Shaping a small helical binder for nitrogen regulatory protein P-II

Let's begin with an arginine. It sits in a loop of our target, nitrogen regulatory protein P-II from Pseudomonadota, where the starting binder meets it with both an aromatic ring and acidic side chains. Beside it, helices offer alanines and glycines flanked by charged residues.

Here is the target: MKEIKAYVHASRIADVIAGLKGSTVWGDPNHDEHNLAVYVVKGSLVPLDDAERHYSLELGEEIINEYKVELHCHDEDVPALVDVIRRTARTGSAVAGWIYVMDIASAEPIR

And here is the starting minibinder, 73 residues long: GEEEDEREDQEIFNAVLAPARAAIRRLRAEAKAAEASGKSMTLRTLNQKILSIDIEADEKVDRKIEENRRLKQ

The two are predicted to dock like this:
Amino acid sequence: MKEIKAYVHASRIADVIAGLKGSTVWGDPNHDEHNLAVYVVKGSLVPLDDAERHYSLELGEEIINEYKVELHCHDEDVPALVDVIRRTARTGSAVAGWIYVMDIASAEPIR
Amino acid sequence: GEEEDEREDQEIFNAVLAPARAAIRRLRAEAKAAEASGKSMTLRTLNQKILSIDIEADEKVDRKIEENRRLKQ
């Protein structure tokens, strides 16, 4: 089993989520097979416009609000889901985000 | 040079992406309005349509970038 993490611009997050859930490999929506989680994070992705820019005194630098997406999936589904994220998260910037694929040693639902 | 090629690629990307984003916004607005009238599509169907629009736009960008580079040879 793998964990996929992705950091994407706020302007793309809705389409990234829609793309994941609309993928043929997403599985049965009634069984929560992926534990999709979405976080607002402060990050250093290149702003798309001036409205995204702000300075953080705490971080000592210019940052933007961006989104982290986390999900788990079967190993065989990783290529399809990474491709969905890659194709839906594009902004035209040289680097529009990052996708990480990580091994999960064990996972089980809490009952 | 490479800077001009990257700028041209960005312009192609924006020209293709903007209409696709607008189409997705309209699709979401239509789905929300249809929900209010009791005729909404399923969320899965909506998500599949959104992904299809994004995939088509992605493929179109790549084709146009490829075409632009060939015309400059």
């Amino acid at each position: 089993m793998k964990e996929i993490k992705a950091y994407v611009h706020a302007s793309r997050i809705a389409d990234v989520i829609a793309g994941l859930k609309g993928s043929t490999v997403w599985g049965d929506p009634n069984h929560d097979e992926h534990n999709l989680a979405v976080y607002v994070v402060k990050g250093s992705l290149v702003p798309l416009d001036d409205a995204e820019r702000h300075y953080s005194l705490e971080l000592g630098e210019e940052i933007i609000n961006e989104y982290k997406v986390e999900l788990h999936c079967h190993d065989e589904d990783v290529p399809a889901l990474v491709d969905v994220i890659r194709r839906t998260a594009r902004t035209g910037s040289a680097v529009a985000g990052w996708i990480y694929v990580m091994d999960i040693a064990s996972a089980e639902p809490i009952r | 040079g490479e800077e001009e090629d990257e700028r041209e690629d960005q312009e192609i990307f924006n020209a293709v992406l903007a209409p696709a984003r607008a189409a997705i916004r309209r699709l979401r607005a239509e789905a929300k309005a249809a929900e209010a009238s009791g005729k909404s599509m399923t969320l899965r169907t909506l998500n599949q349509k959104i992904l299809s629009i994004d995939i088509e736009a992605d493929e179109k960008v790549d084709r146009k970038i490829e075409e632009n580079r060939r015309l400059k040879q």

Every structure and outcome we discuss is computed, and none is measured. Each candidate puts substitutions into the binder of the best design so far and is compared with that design.

We start with Q10K+R28Y, in the binder's first helix. Gln10 rests on target Gly92, while Arg28 pairs with target Asp15 and hydrogen bonds to the Ala14 backbone. The change makes predicted binding about the same, so we keep the original. Both new side chains only graze the target, suggesting that the old contacts are dispensable here.

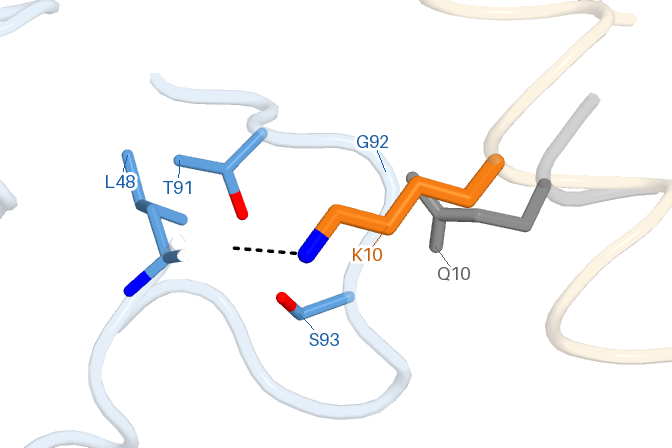
Q10K near target Leu48, Thr91, Gly92 and Ser93, with the old side chain gray, the new one orange and target residues blue. Only one of the repeated predictions is pictured each time, with dashes for its possible hydrogen bonds; a bond that most other predictions lack is treated as absent in the text.

Next comes F13L+I50V. Phe13 lies against the target's loop at Arg90, our opening arginine, and at Thr91 and Gly92; Ile50, in the second helix, touches target Asp15 and Ala18. Predicted binding suffers greatly, and no reliable complex emerges. Both side chains shrink, so lost packing is plausible, though we cannot blame either alone.

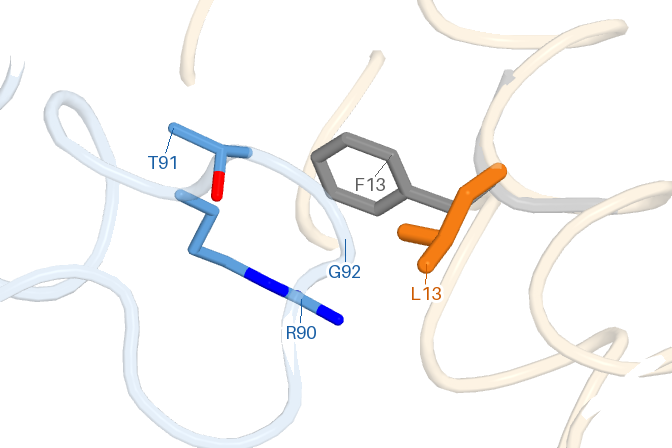
F13L, overlaid on the earlier design's pose, with target Arg90, Thr91 and Gly92.

Now take N47D, where the second helix meets target Ala18 and Lys21. It is likely detrimental to binding, and the model cannot place the binder with confidence. An acid near lysine sounds attractive, but burying its charge against alanine may cost more than it returns.

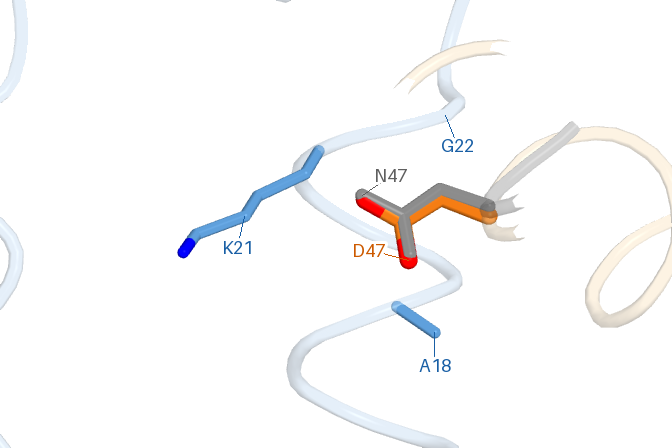
N47D beside target Ala18, Lys21 and Gly22.

D54Y replaces a second-helix aspartate that forms a salt bridge with target Arg12 and touches Thr88, but also crowds the like-charged Asp15. This leaves us a stronger predicted binder, and we carry it forward. Tyrosine hydrogen bonds to Arg12 and Asp15 while packing against Asp15 and Thr88, probably relieving repulsion. Elsewhere, binder Gln10 reaches the target's Ser93 backbone, and binder Leu51 meets target Ser23.

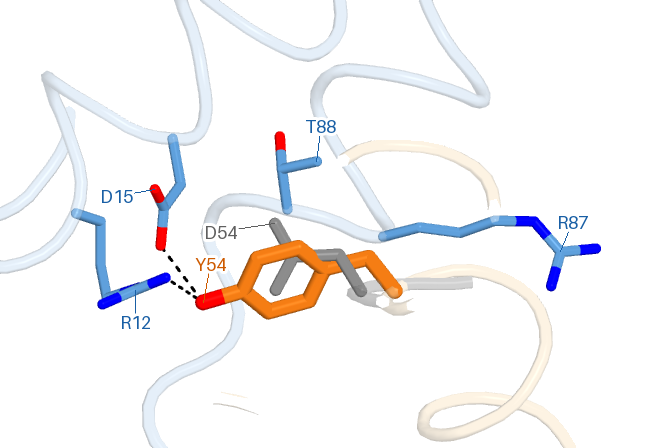
D54Y among target Arg12, Asp15, Arg87 and Thr88.

N47D+Q48L alters neighbors, with Asn47 on target Ala18 and Lys21, and Gln48 on Gly22. The pair sharply weakens predicted binding, leaving no dependable pose. The aspartate was already unfavorable alone, and leucine evidently does not rescue it.

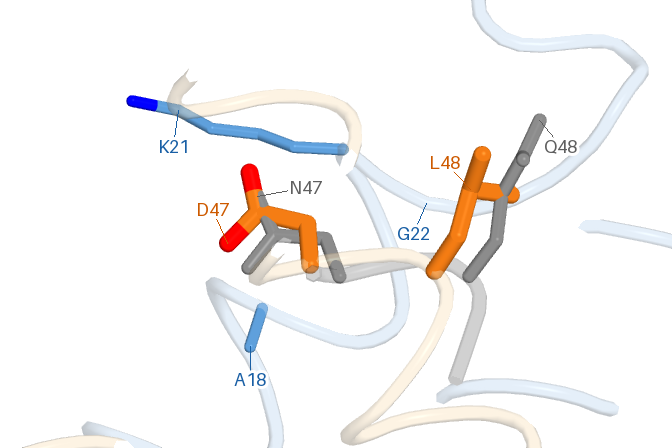
N47D+Q48L opposite target Ala18, Lys21 and Gly22.

N47W+V61D changes that same asparagine and a second-helix valine that just brushes target Arg90. It makes predicted binding much weaker, with the binder's position uncertain. Tryptophan may be too bulky, but the added acid could also contribute.

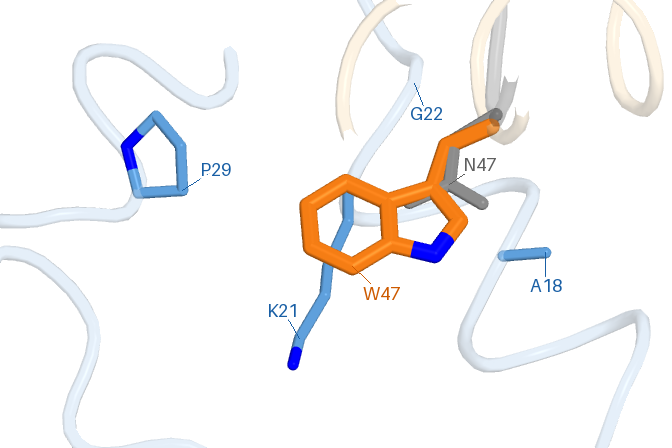
N47W with target Ala18, Lys21, Gly22 and Pro29.

Consider R21Y+R44K. Binder Arg21, in the first helix, hydrogen bonds to the target's Arg90 backbone but presses against positive Arg12. Binder Arg44, in the second, bonds to the target's Gly27 backbone. Predicted binding improves, and we keep both substitutions. Tyr21 packs on Arg12 without repulsion, and Lys44 bonds to the backbone of target Lys21 and Ser23. Either could supply the gain.

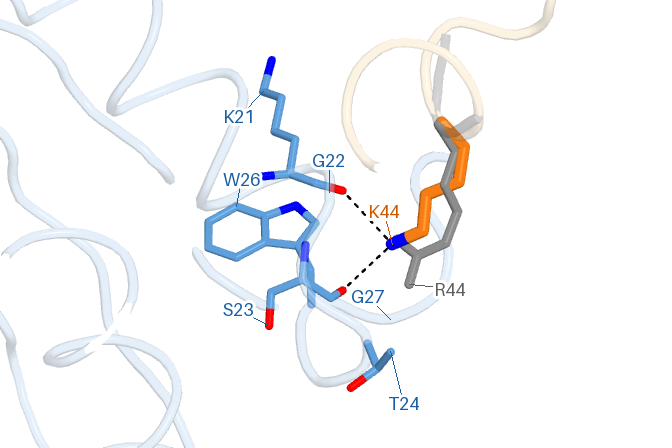
R44K near target Lys21, Ser23 and Gly27.

In Q48L+L51Y, we change Gln48, over target Gly22, and Leu51, which nestles against target Gly19, Ser23 and Val84. This is likely very detrimental to binding, and yields no trustworthy arrangement. Tyrosine may overfill the leucine's place, although Q48L remains a suspect too.

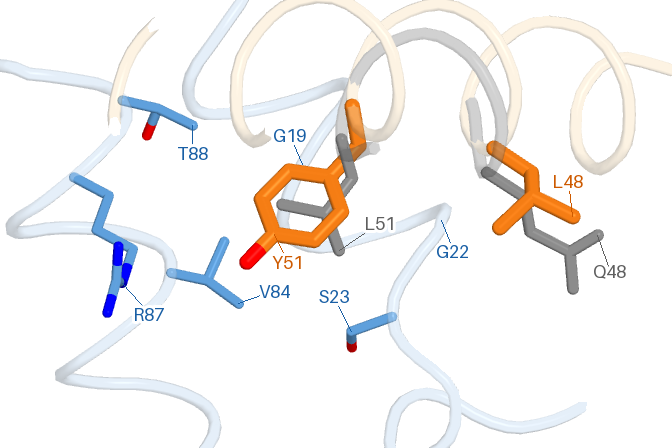
Q48L+L51Y facing target Gly19, Gly22, Ser23 and Val84.

K44I+I55T replaces the lysine that bonds to the target's backbone and a second-helix isoleucine lying against target Arg87. It leaves a far weaker predicted binder, with no convincing pose. Isoleucine's side chain cannot donate hydrogen bonds and threonine offers less nonpolar surface, so both may matter.

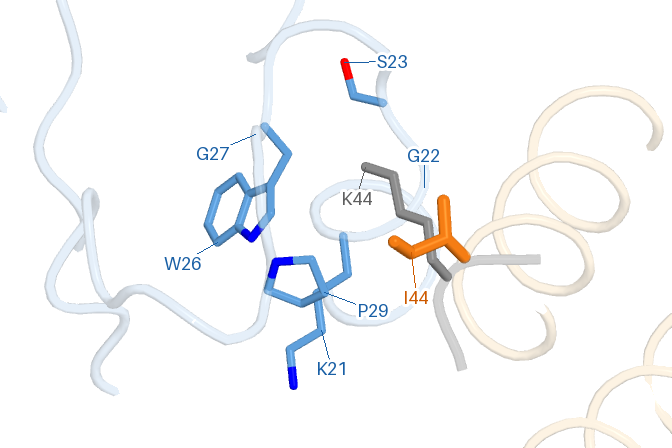
K44I with target Lys21, Ser23 and Gly27.

Farther along that helix we have D58S+E59D. Asp58 forms salt bridges with target Arg87 and Arg90, and Glu59 with Arg87. The pair strengthens predicted binding and joins the best design so far. Ser58 packs on Arg87 and hydrogen bonds to Arg90 through side chain and backbone, while Asp59 preserves its salt bridge. Binder Ile55 gains a backbone bond to Arg87, and Val61 now packs on Arg90. Perhaps smaller side chains let the helix settle closer.

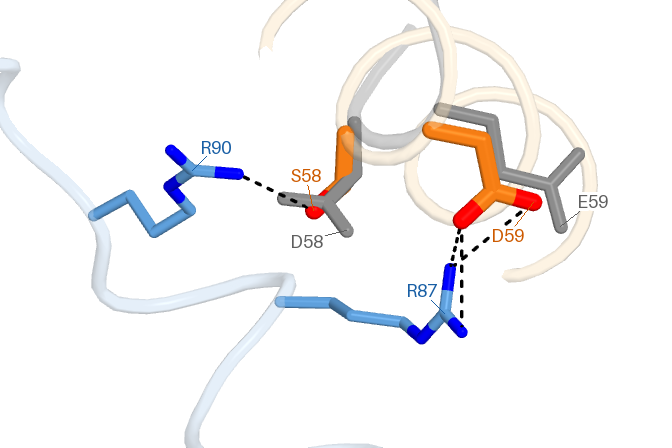
D58S+E59D beside target Arg87 and Arg90.

Y21L+K44R revisits the tyrosine on target Arg12 and the lysine at the backbone of target Lys21 and Ser23. It makes computed binding much weaker. Leucine hardly reaches Arg12, arginine returns to target Gly27, and binder Val61 loses its packing on Arg90. This supports the tyrosine and lysine as a pair, without separating their roles.

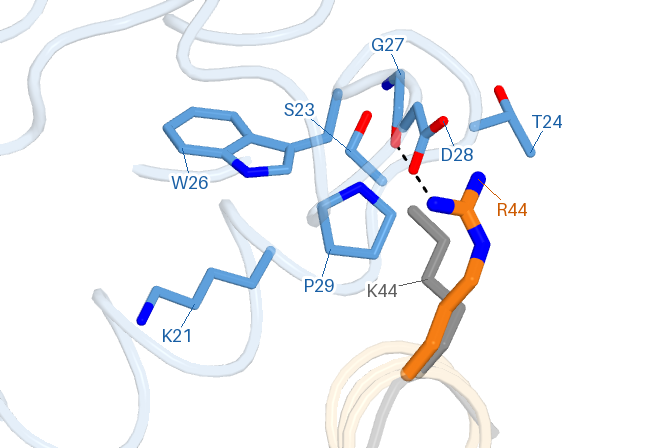
K44R near target Lys21, Ser23 and Gly27.

F13Y adds just a hydroxyl to the ring lying on target Arg90, Thr91 and Gly92. Predicted binding suffers badly. Yet the packing persists, and a hydrogen bond to the Arg90 backbone appears, so the contacts do not explain the loss.

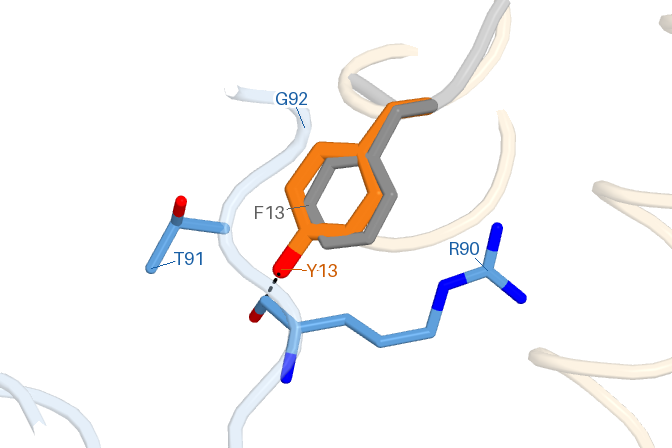
F13Y against target Arg90, Thr91 and Gly92.

F13D+V61P replaces that ring together with the valine touching target Arg90. It is likely detrimental to binding. Asp13 forms a salt bridge with Arg90, Pro61 still touches it, and a few contacts appear elsewhere. However, binder Gln10 loses its bonds to the target's Thr91 and Ser93 backbone, and Ile55 its packing on Arg87. The missing ring may loosen the fit, and proline may strain the helix.

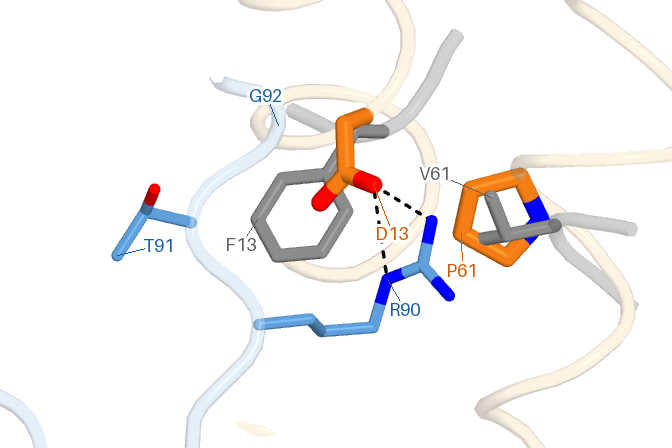
F13D+V61P with target Arg90, Thr91 and Gly92.

F13D+Q48S changes the same ring and the glutamine over target Gly22. We are left with a much weaker predicted binder. Asp13 pairs with Arg90 but no longer packs on Thr91, and Ser48 scarcely reaches Gly22. Despite gains elsewhere, Gln10 again loses its bonds to the loop, hinting that the ring helps hold it in place.

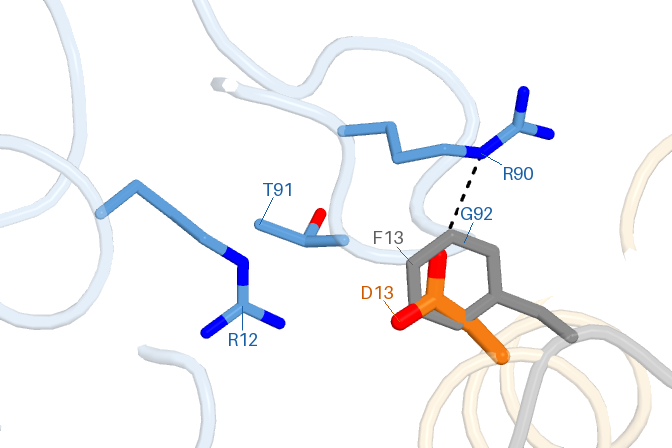
F13D near target Arg12, Arg90, Thr91 and Gly92.

R28I+I55T involves the arginine paired with target Asp15 and the isoleucine on target Arg87. It greatly weakens predicted binding. Ile28 finds no lasting partner, and Thr55 packs on Arg87 without the backbone bond. Since Arg28 was replaced earlier at little apparent cost, suspicion leans toward I55T, though it is never tested alone.

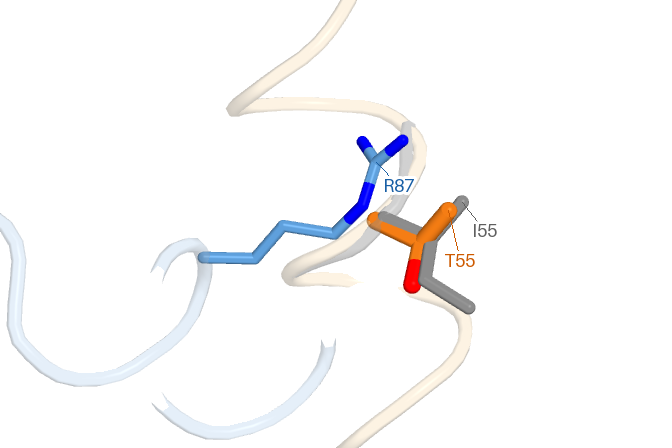
I55T beside target Arg87.

N47Y puts a ring where asparagine touches target Ala18 and Lys21. It makes predicted binding weaker. Tyrosine keeps those contacts and adds target Pro29, while binder Lys44 gains Gly27 and Pro29. The added contacts do not account for the decline, but this position seems to prefer a small, neutral residue.

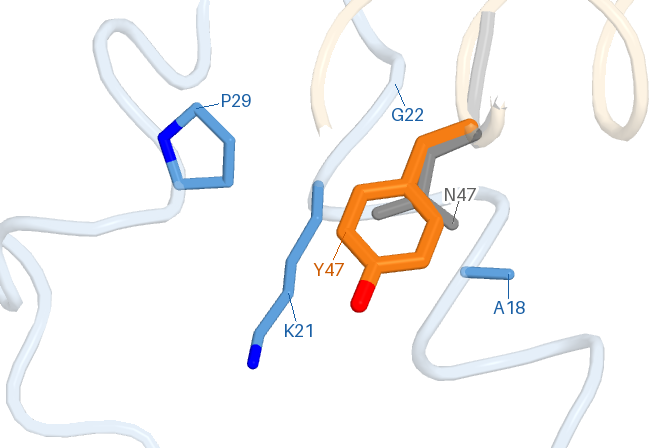
N47Y with target Ala18, Lys21, Gly22 and Pro29.

Y54R exchanges the tyrosine that bonds to target Arg12 and Asp15 and rests on Thr88. Predicted binding suffers severely. Arginine keeps Thr88 and bonds to the target's Arg87 backbone, but abandons Asp15 and sits near positive Arg12; binder Ile55 and Val61 also lose contacts. Either charge at this position apparently meets a repelling neighbor.

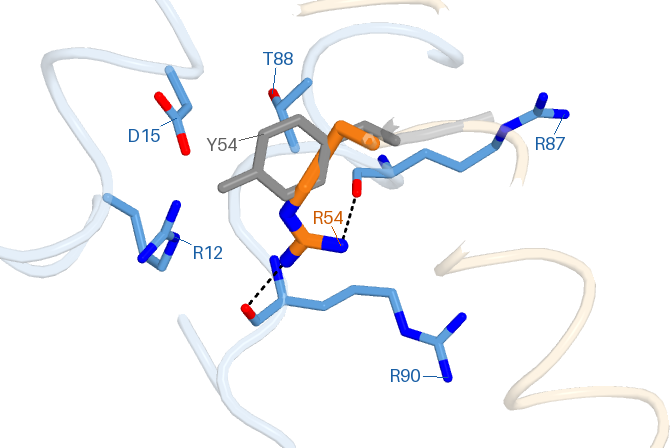
Y54R among target Arg12, Asp15, Arg87, Thr88 and Arg90.

I24V+E66A changes a first-helix isoleucine that now only skims target Asp15, and a second-helix glutamate with no persistent target contact. It is likely beneficial for binding, and we keep it. Valine still skims Asp15, and alanine makes no steady contact. Binder Arg28 regains the target's Ala14 backbone, while Tyr54 loses its bond to Arg12 and Val61 its packing on Arg90. These shifts offer no clear explanation.

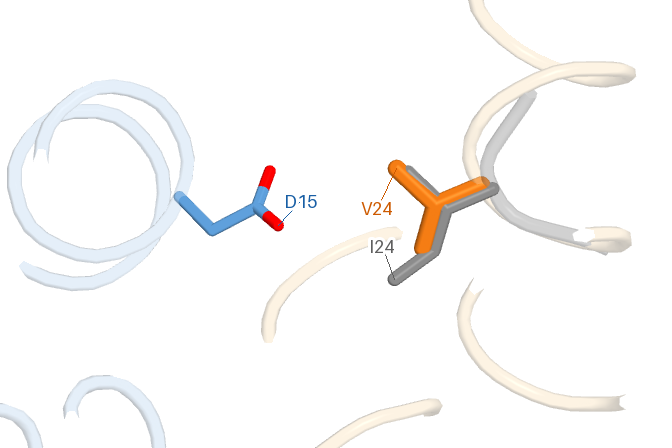
I24V near target Asp15.

That gives us the best design overall, carrying R21Y+I24V+R44K+D54Y+D58S+E59D+E66A. It is predicted to bind far better than the start, with a confidently modelled interface.

Here is its sequence: GEEEDEREDQEIFNAVLAPAYAAVRRLRAEAKAAEASGKSMTLKTLNQKILSIYIEASDKVDRKIAENRRLKQ

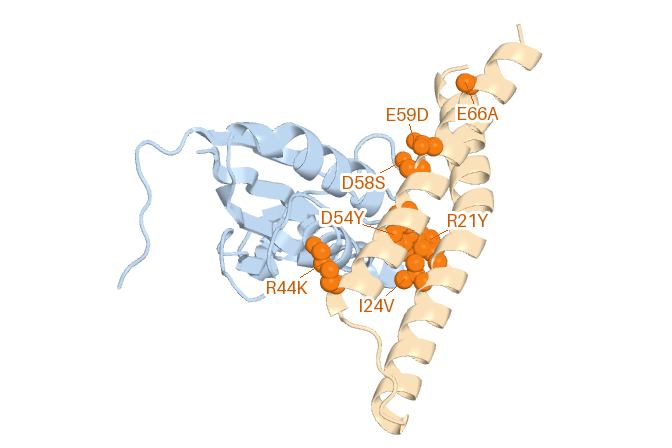
The whole final complex, with the target pale blue, the binder pale orange and side chains that differ from the start as orange spheres.

So what does this target want? The clearest preferences come from single substitutions. The predictions favor phenylalanine at binder position 13 against the target's Arg90 loop, a small neutral asparagine at 47 against Ala18 and Lys21, and tyrosine at 54, an uncharged ring that can hydrogen bond between oppositely charged Arg12 and Asp15.

With less certainty, they favor binder Tyr21 on target Arg12, Lys44 donating to the target's backbone, Gln48 over Gly22, and aliphatic packing from Ile50, Leu51 and Ile55. Facing target Arg87 and Arg90, they favor a small serine at 58, with Asp59 and Asp62 supplying salt bridges.

They argue against either charge at 54, acid or bulk at 47, and even an added hydroxyl at 13. An extra hydrogen bond or salt bridge is, by itself, no assurance of better predicted binding.